# Side-chain replacements in a minibinder against the copper chaperone PCu(A)C

The target was the copper chaperone PCu(A)C from Henriciella, possibly a single domain of it: MRLAALFLAPALLAACQPASTASDGEPVLSYTDAFIMAPIAGRDITMGGIEITVEGGDVRLTGVSSDVATTVETHSMAMVDDRMQMRPVDGWDLKAGDTLKLDRGGDHLMFFGVDEALAAGDTANITFYFDVAGREEPLTLEAEAEVRAQGE

The starting design was a 76-residue minibinder: MIKYHWEDEETLNVTATAKVKNKKELLKVIQEIALAGAEEWKKRLPDADYDMFVKVEKDEDDEKDTYIFNFEIERR

The two are predicted to dock like this:
């Protein structure tokens, strides 16, 4: 048996120095499962969700916006005095290592003034705004959301 | 059908009846009524915060899997 030698071209090392200076204490945000429910025909309101994970520092979610809605509200759901309570809230505090899960049946997003053309299979952008101690400008997370069909 | 009743200038009751076969459908109906209630609230009180309280009861005298939904929306 004979080995056939394949010559690999030398790797070109472009010595572009990344001029990165890490920001000390800056949180890192990531997400999964971003979605918006396609609105029921004739309505311009819907709900949506996301799972956001925070690393490296604490943050406070203070606002949400979307390119397909006039207003996005953050809503909590909790049991209060043997009744399920839903209410708009100003946001949530998240510590490093926390995951915020917004989904049907819990804390969630409500979208108002939704584009009537929004349909299942589309994608949309949701922007999340976070306050961080020592930072004057909010930190943002841009999420690409899947538009999902209302039940099968 | 969803029915709306303003108890006073700052309290909105929203009621509906629906057939629900499982927990996924229950949550879907709750969310639909919550969205509808919030929409109706904003028509009258667009800048007011609210609390929405939800009660779901099985209708014992009707068809299997029929539930009564009562939402009370109050100004906070």
């Amino acid at each position: 048996m004979r080995l056939a030698a394949l010559f690999l071209a030398p790797a070109l090392l472009a010595a572009c120095q990344p001029a990165s200076t890490a920001s000390d204490g800056e949180p890192v945000l990531s997400y999964t499962d971003a979605f918006i429910m396609a609105p029921i025909a004739g309505r311009d309101i819907t709900m949506g969700g996301i799972e956001i994970t925070v690393e490296g520092g604490d943050v406070r979610l203070t606002g949400v916006s979307s390119d397909v809605a006039t207003t996005v509200e953050t809503h909590s759901m909790a049991m209060v005095d043997d009744r399920m309570q839903m209410r708009p809230v100003d946001g949530w505090d998240l510590k490093a290592g926390d995951t915020l899960k917004l989904d049907r049946g819990g804390d969630h997003l409500m979208f108002f003034g939704v584009d009537e053309a929004l349909a299942a299979g589309d994608t949309a952008n949701i922007t999340f705004y976070f306050d961080v101690a020592g930072r004057e400008e909010p930190l943002t997370l841009e999420a690409e959301a899947e538009v999902r069909a209302q039940g099968e | 059908m969803i029915k709306y009743h303003w108890e006073d200038e700052e309290t909105l009751n929203v009621t509906a009846t629906a057939k629900v076969k499982n927990k996924k459908e229950l949550l879907k109906v709750i969310q639909e009524i919550a969205l509808a209630g919030a929409e109706e609230w904003k028509k009258r009180l667009p800048d007011a915060d609210y609390d929405m309280f939800v009660k779901v009861e099985k209708d014992e005298d009707d068809e299997k899997d029929t539930y009564i939904f009562n939402f009370e929306i109050e100004r906070r």

The binder's first helix lay across a largely nonpolar target surface that included I40, I45, M47, M110 and F112, flanked by R43, E73 and R104. Its third strand paired with the target backbone at M84 and M86, beside R83 and R87. All structures and binding outcomes described here were computational predictions, and none came from an assay.

## Step 1. Positions 24, 35 and 53

The first variant replaced K with E at position 24, L with Y at position 35 and F with L at position 53, and its predicted binding fell far below that of the starting design. Binder L35 had rested on target I45, T46 and M110, and F53 on target R83 and Q85, while K24 had no consistent partner. The variant could not be placed reliably on the target, so no new contacts could be read, and it was discarded.

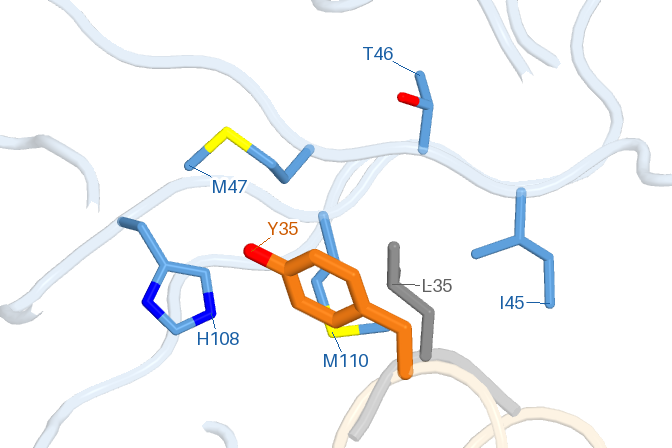
L to Y at binder position 35 near target I45, M47 and M110, with the old side chain gray, the new one orange and target residues blue. The close-ups each come from a single predicted structure, whose polar contacts are dashed; the discussion ignores those that don't recur across predictions.

## Step 2. Position 49

With D to T at position 49, the modelled interaction gained strength over the running best. This loop position only grazed target P88, both before and after, so the contacts did not explain the gain. T49 was carried forward.

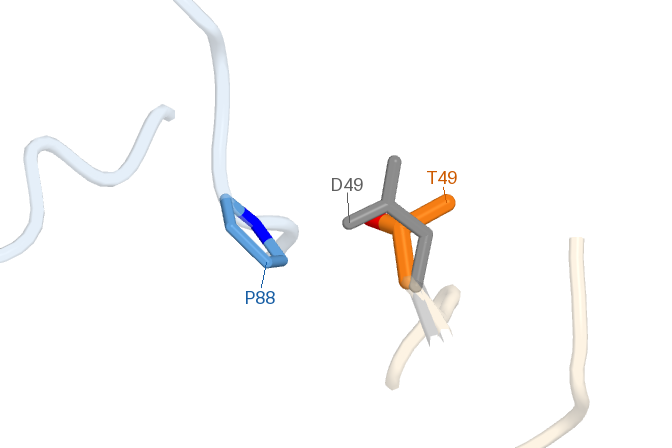
D to T at binder position 49, with target P88.

## Step 3. Positions 28 and 52

Introducing K to T at position 28 and M to V at position 52 gave looser predicted binding. Binder K28 had lain against target R104, which the shorter threonine hardly reached. V52 preserved both the backbone hydrogen bonding and the packing with target M86, but binder Q31 lost touch with target H108. Neither replacement was kept.

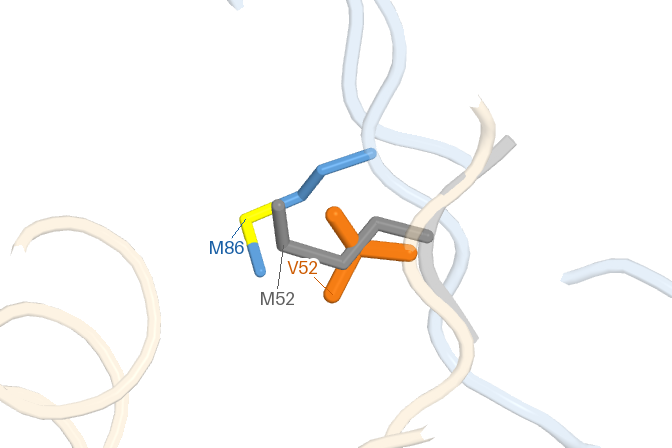
M to V at binder position 52, with target M86.

## Step 4. Positions 25, 28 and 52

The variant combining E to D at position 25, K to T at position 28 and M to V at position 52 was predicted to underperform the running best. Neither acid at position 25 held a lasting contact. T28 again only brushed target R104, V52 stayed on target M86, and binder Q31 this time left target M47. The running best was unchanged.

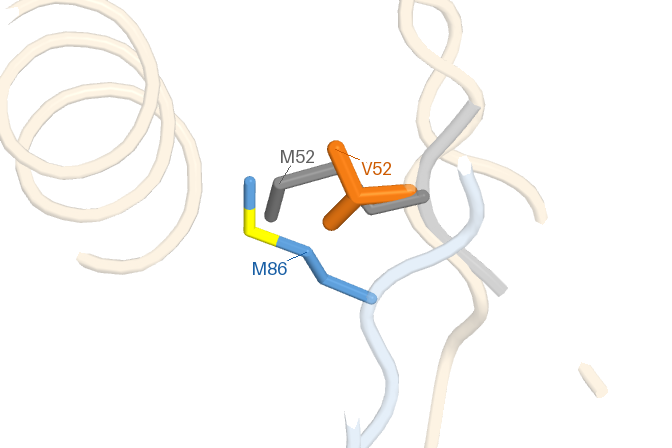
M to V at binder position 52, beside target M86.

## Step 5. Position 28

With K to T at position 28 alone, the computed interaction kept roughly the strength of the running best. The threonine hydrogen-bonded to target R104, perhaps compensating for the lost lysine packing. This pointed to V52, alone or together with T28, as the source of the loss in step 3. T28 was not adopted here.

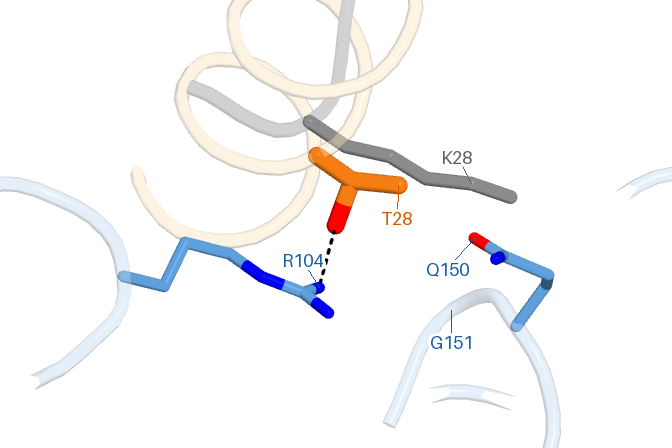
K to T at binder position 28, with target R104, Q150 and G151.

## Step 6. Positions 32, 42 and 54

Introducing E to Q at position 32, K to R at position 42 and V to A at position 54 loosened predicted binding. Binder Q32 gave up the glutamate's packing on target I40 and only skimmed target Q150. R42 reproduced the lysine's salt bridge to target E73 and its packing on F112. A54 kept the backbone pairing with target M84 but lost the side-chain contact, while binder Q31 left target M47 and H108. Blame could not be apportioned, and the set was dropped.

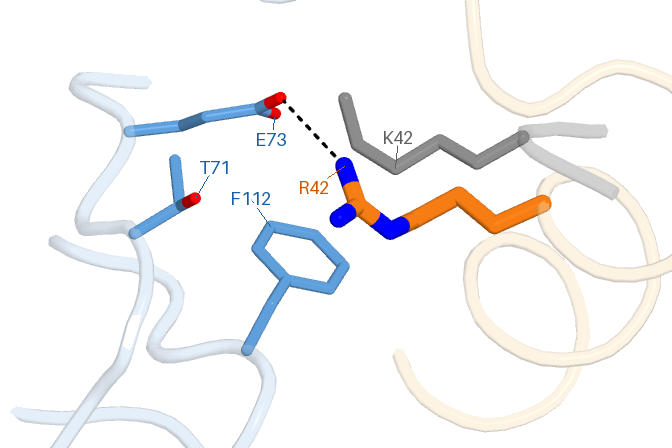
K to R at binder position 42, with target T71, E73 and F112.

## Step 7. Positions 29, 36 and 54

The variant with V to L at position 29, A to I at position 36 and V to A at position 54 outperformed the running best in predicted binding. Binder A36 had scarcely reached the target, whereas the larger isoleucine packed against target R43. L29 had no regular partner, and A54 again kept only its backbone pairing with target M84. Binder L35 also gained target I40, and binder F71 reached target M86. Fuller nonpolar packing was a plausible cause, though no replacement was tested separately. All three were carried forward.

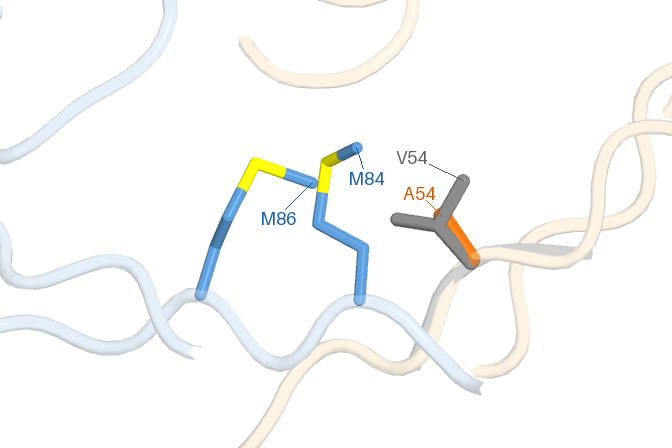
V to A at binder position 54, with target M84 and M86.

## Step 8. Positions 28 and 32

With K to T at position 28 and E to Q at position 32, the modelled interaction grew stronger. Binder K28 had by now been lying against target R104, Q150 and G151. T28 retained G151 and hydrogen-bonded to R104. Q32 stayed on target I40 and added a hydrogen bond to target Q150, a contact suited to an amide, which can both donate and accept. Each replacement had appeared earlier without a gain, so the benefit probably depended on their pairing or on the new background. Both were retained.

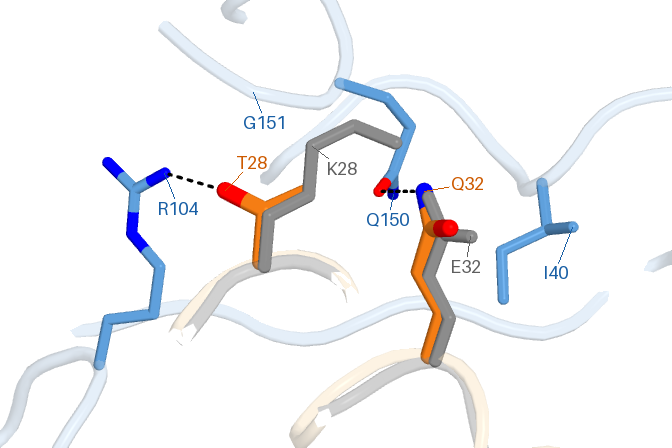
K to T at binder position 28 and E to Q at position 32, with target I40, R104, Q150 and G151.

## Step 9. Positions 42 and 51

Introducing K to V at position 42 and D to Y at position 51 gave much looser predicted binding. Binder K42 had formed a salt bridge with target E73, and D51 with target R87. V42 made no sustained contact, and Y51 merely packed on target Q85 and R87. Lost charge pairing was a likely cause, although binder T28 also lost its hydrogen bond to target R104. The variant was set aside.

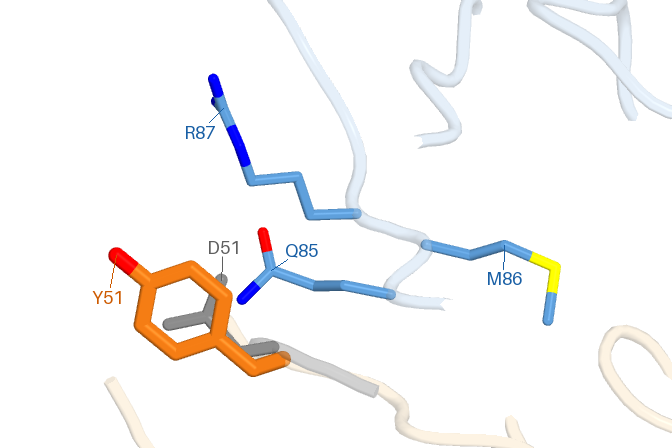
D to Y at binder position 51, with target Q85, M86 and R87.

## Step 10. Positions 24 and 52

The variant with K to I at position 24 and M to F at position 52 was predicted to bind far less well than the running best. Despite its like charge, binder K24 had packed on target R104, and it had hydrogen-bonded to the backbone of target E152. Isoleucine could not make that bond and only grazed R104 and G151. F52 kept the contacts with target M86, so any cost of its bulk was not evident. Neither was kept.

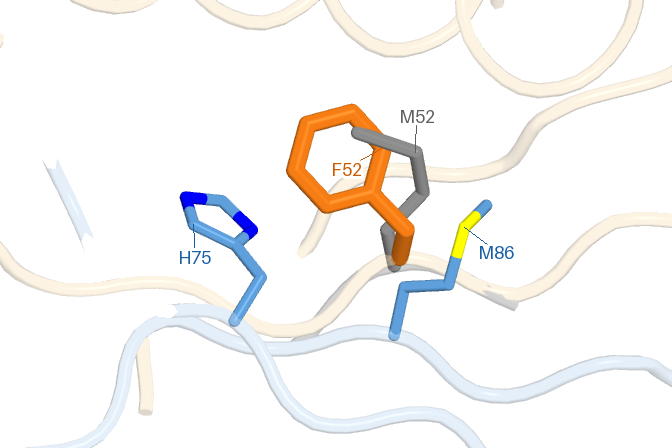
M to F at binder position 52, with target H75 and M86.

## Step 11. Positions 36 and 50

With I to D at position 36 and Y to F at position 50, the computed interaction lost much of its strength. Binder D36 formed a salt bridge with target R43 in place of the isoleucine's packing, and F50 still lay on target P88. However, binder Q32 and L35 both lost target I40. The new ion pair may have been a poor exchange for nonpolar packing, though the missing tyrosine hydroxyl could also have mattered. The running best stood.

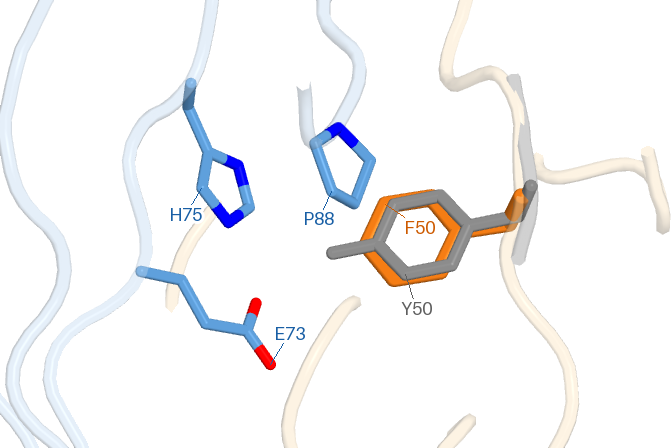
Y to F at binder position 50, with target E73, H75 and P88.

## Step 12. Position 52

Introducing M to V at position 52 by itself gave far looser predicted binding. The local contacts with target M86 survived, but along the helix binder T28 lost target R104 and G151, Q31 lost target M47, and L35 gained target F112. The shorter, branched side chain may have altered how the helix sat in this background. The replacement was not adopted.

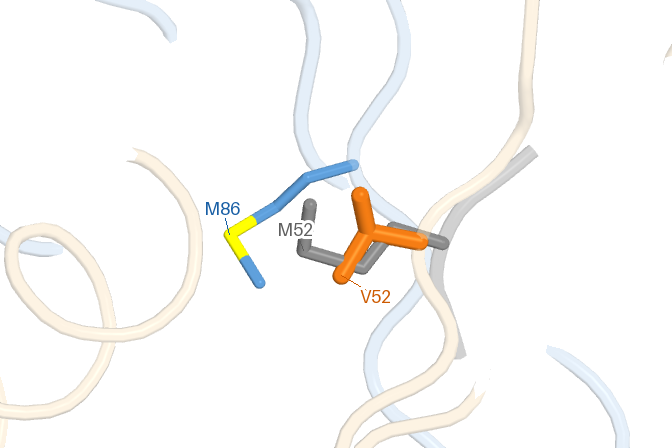
M to V at binder position 52, next to target M86.

## Step 13. Positions 32 and 72

The variant with Q to I at position 32 and E to A at position 72 fell well short of the running best in predicted binding. Binder I32 packed on target I40 and M47 but could not hydrogen-bond to Q150. A72 gave up the glutamate's salt bridge to target R83. Either polar loss might have outweighed the added packing, and both replacements were discarded.

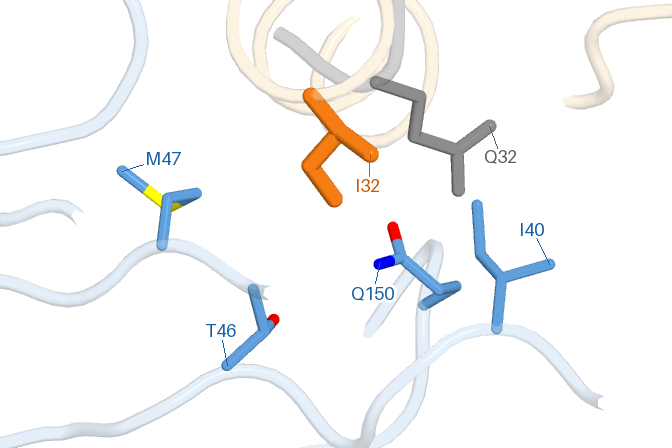
Q to I at binder position 32, with target I40, T46, M47 and Q150.

## Step 14. Positions 35 and 50

With L to R at position 35 and Y to W at position 50, the modelled interaction weakened greatly. Binder R35 reached target E73 to form a salt bridge and lay on H75, M110 and F112, but abandoned the leucine's contacts with I40, I45 and T46. W50 extended from target P88 to H75 and R87. Both large side chains thus met H75, and crowding or partial burial of the charge may have been costly. Neither was carried forward.

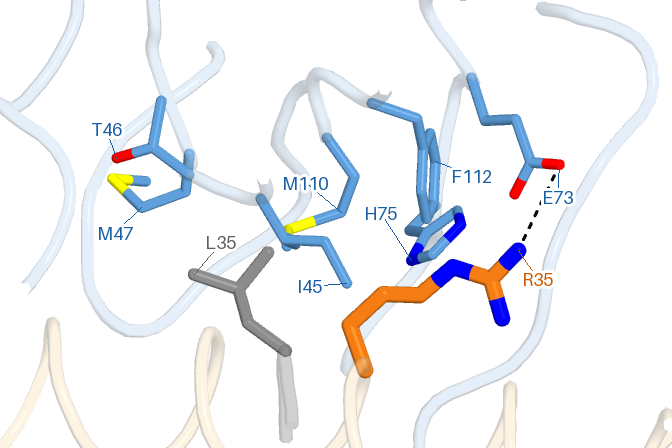
L to R at binder position 35, with target I45, E73, H75, M110 and F112.

## Step 15. Positions 35 and 52

Introducing L to G at position 35 and M to V at position 52 gave tighter predicted binding. Binder G35 only brushed target I45, M110 and F112, while V52 maintained the contacts with target M86. Near the start of the helix, binder N22 hydrogen-bonded to the backbone of target G151, and E25 packed on target Q150.

Because V52 alone had been strongly unfavorable in the same background, G35 accounted for the reversal, although it was never tried with M52. Removing the leucine side chain may have let the helix settle closer to the target. The pair entered the running best.

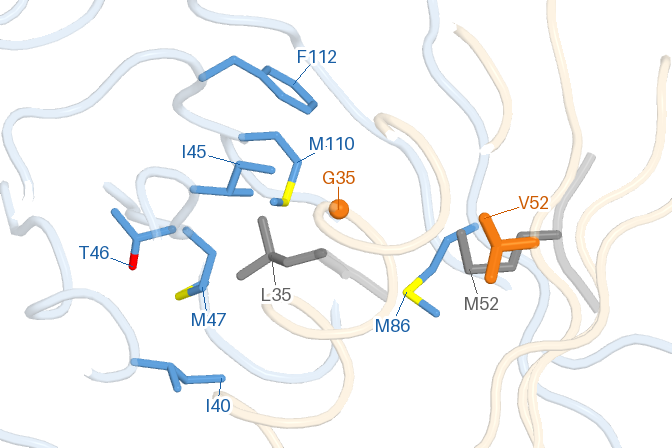
L to G at binder position 35 and M to V at position 52, with target I40, I45, M86, M110 and F112.

## Step 16. Positions 50 and 53

The variant with Y to N at position 50 and F to Y at position 53 roughly paralleled the running best in predicted binding. Binder N50 lost the aromatic packing on target H75 and P88. Y53 kept target R83 and Q85, reached V80 and hydrogen-bonded to Q85 through its added polarity. A loss and a gain may have cancelled, or both may have been minor. The running best was retained.

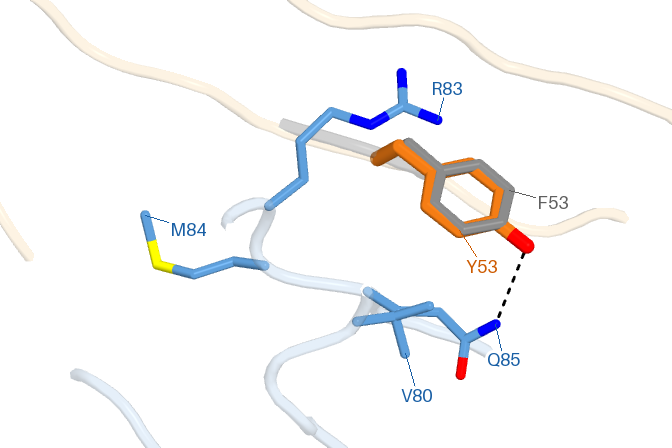
F to Y at binder position 53, with target V80, R83, M84 and Q85.

## The resulting design

The best design came from step 15. It carried T28, L29, Q32, G35, I36, T49, V52 and A54, had a confidently modelled interface, and was predicted to bind far better than the start.

Its sequence was: MIKYHWEDEETLNVTATAKVKNKKELLTLIQQIAGIGAEEWKKRLPDATYDVFAKVEKDEDDEKDTYIFNFEIERR

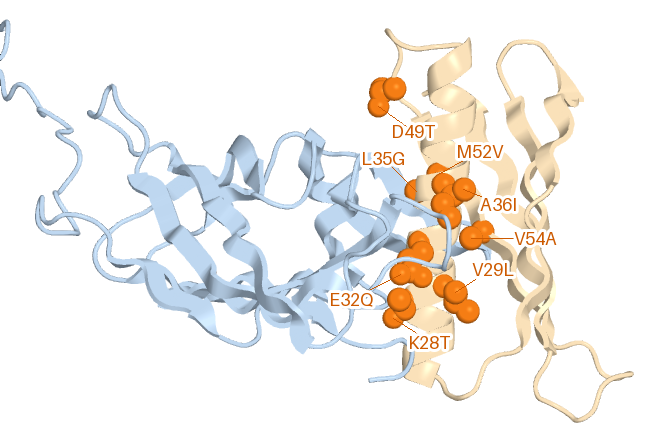
The final complex, with the target pale blue, the binder pale orange and the side chains that differ from the start as orange spheres.

## What the target wants from a binder

Along the helix, the predictions favored neutral hydrogen-bonding side chains at binder positions 28, 31 and 32. T28 engaged target R104, Q31 engaged G105, G106 and H108, and Q32 engaged A38, T46 and Q150. Nonpolar side chains supplied packing around them, with binder L29 on target I40, I30 and A34 on M86, and I36 on R43 and I45.

Along the strand, the models favored backbone pairing of binder positions 52 and 54 with target M86 and M84, an aromatic ring at position 53, and acids at positions 51 and 72 facing target R87 and R83. Small side chains at positions 35 and 52 were favored as a pair.

The predictions argued against V52 alongside L35. Less certainly, since these were tried only in combinations, they disfavored tyrosine or arginine at position 35, aspartate at 36, isoleucine at 32, and the loss of K24, K42, D51 or E72. A new salt bridge did not ensure a predicted gain when the surrounding packing was lost.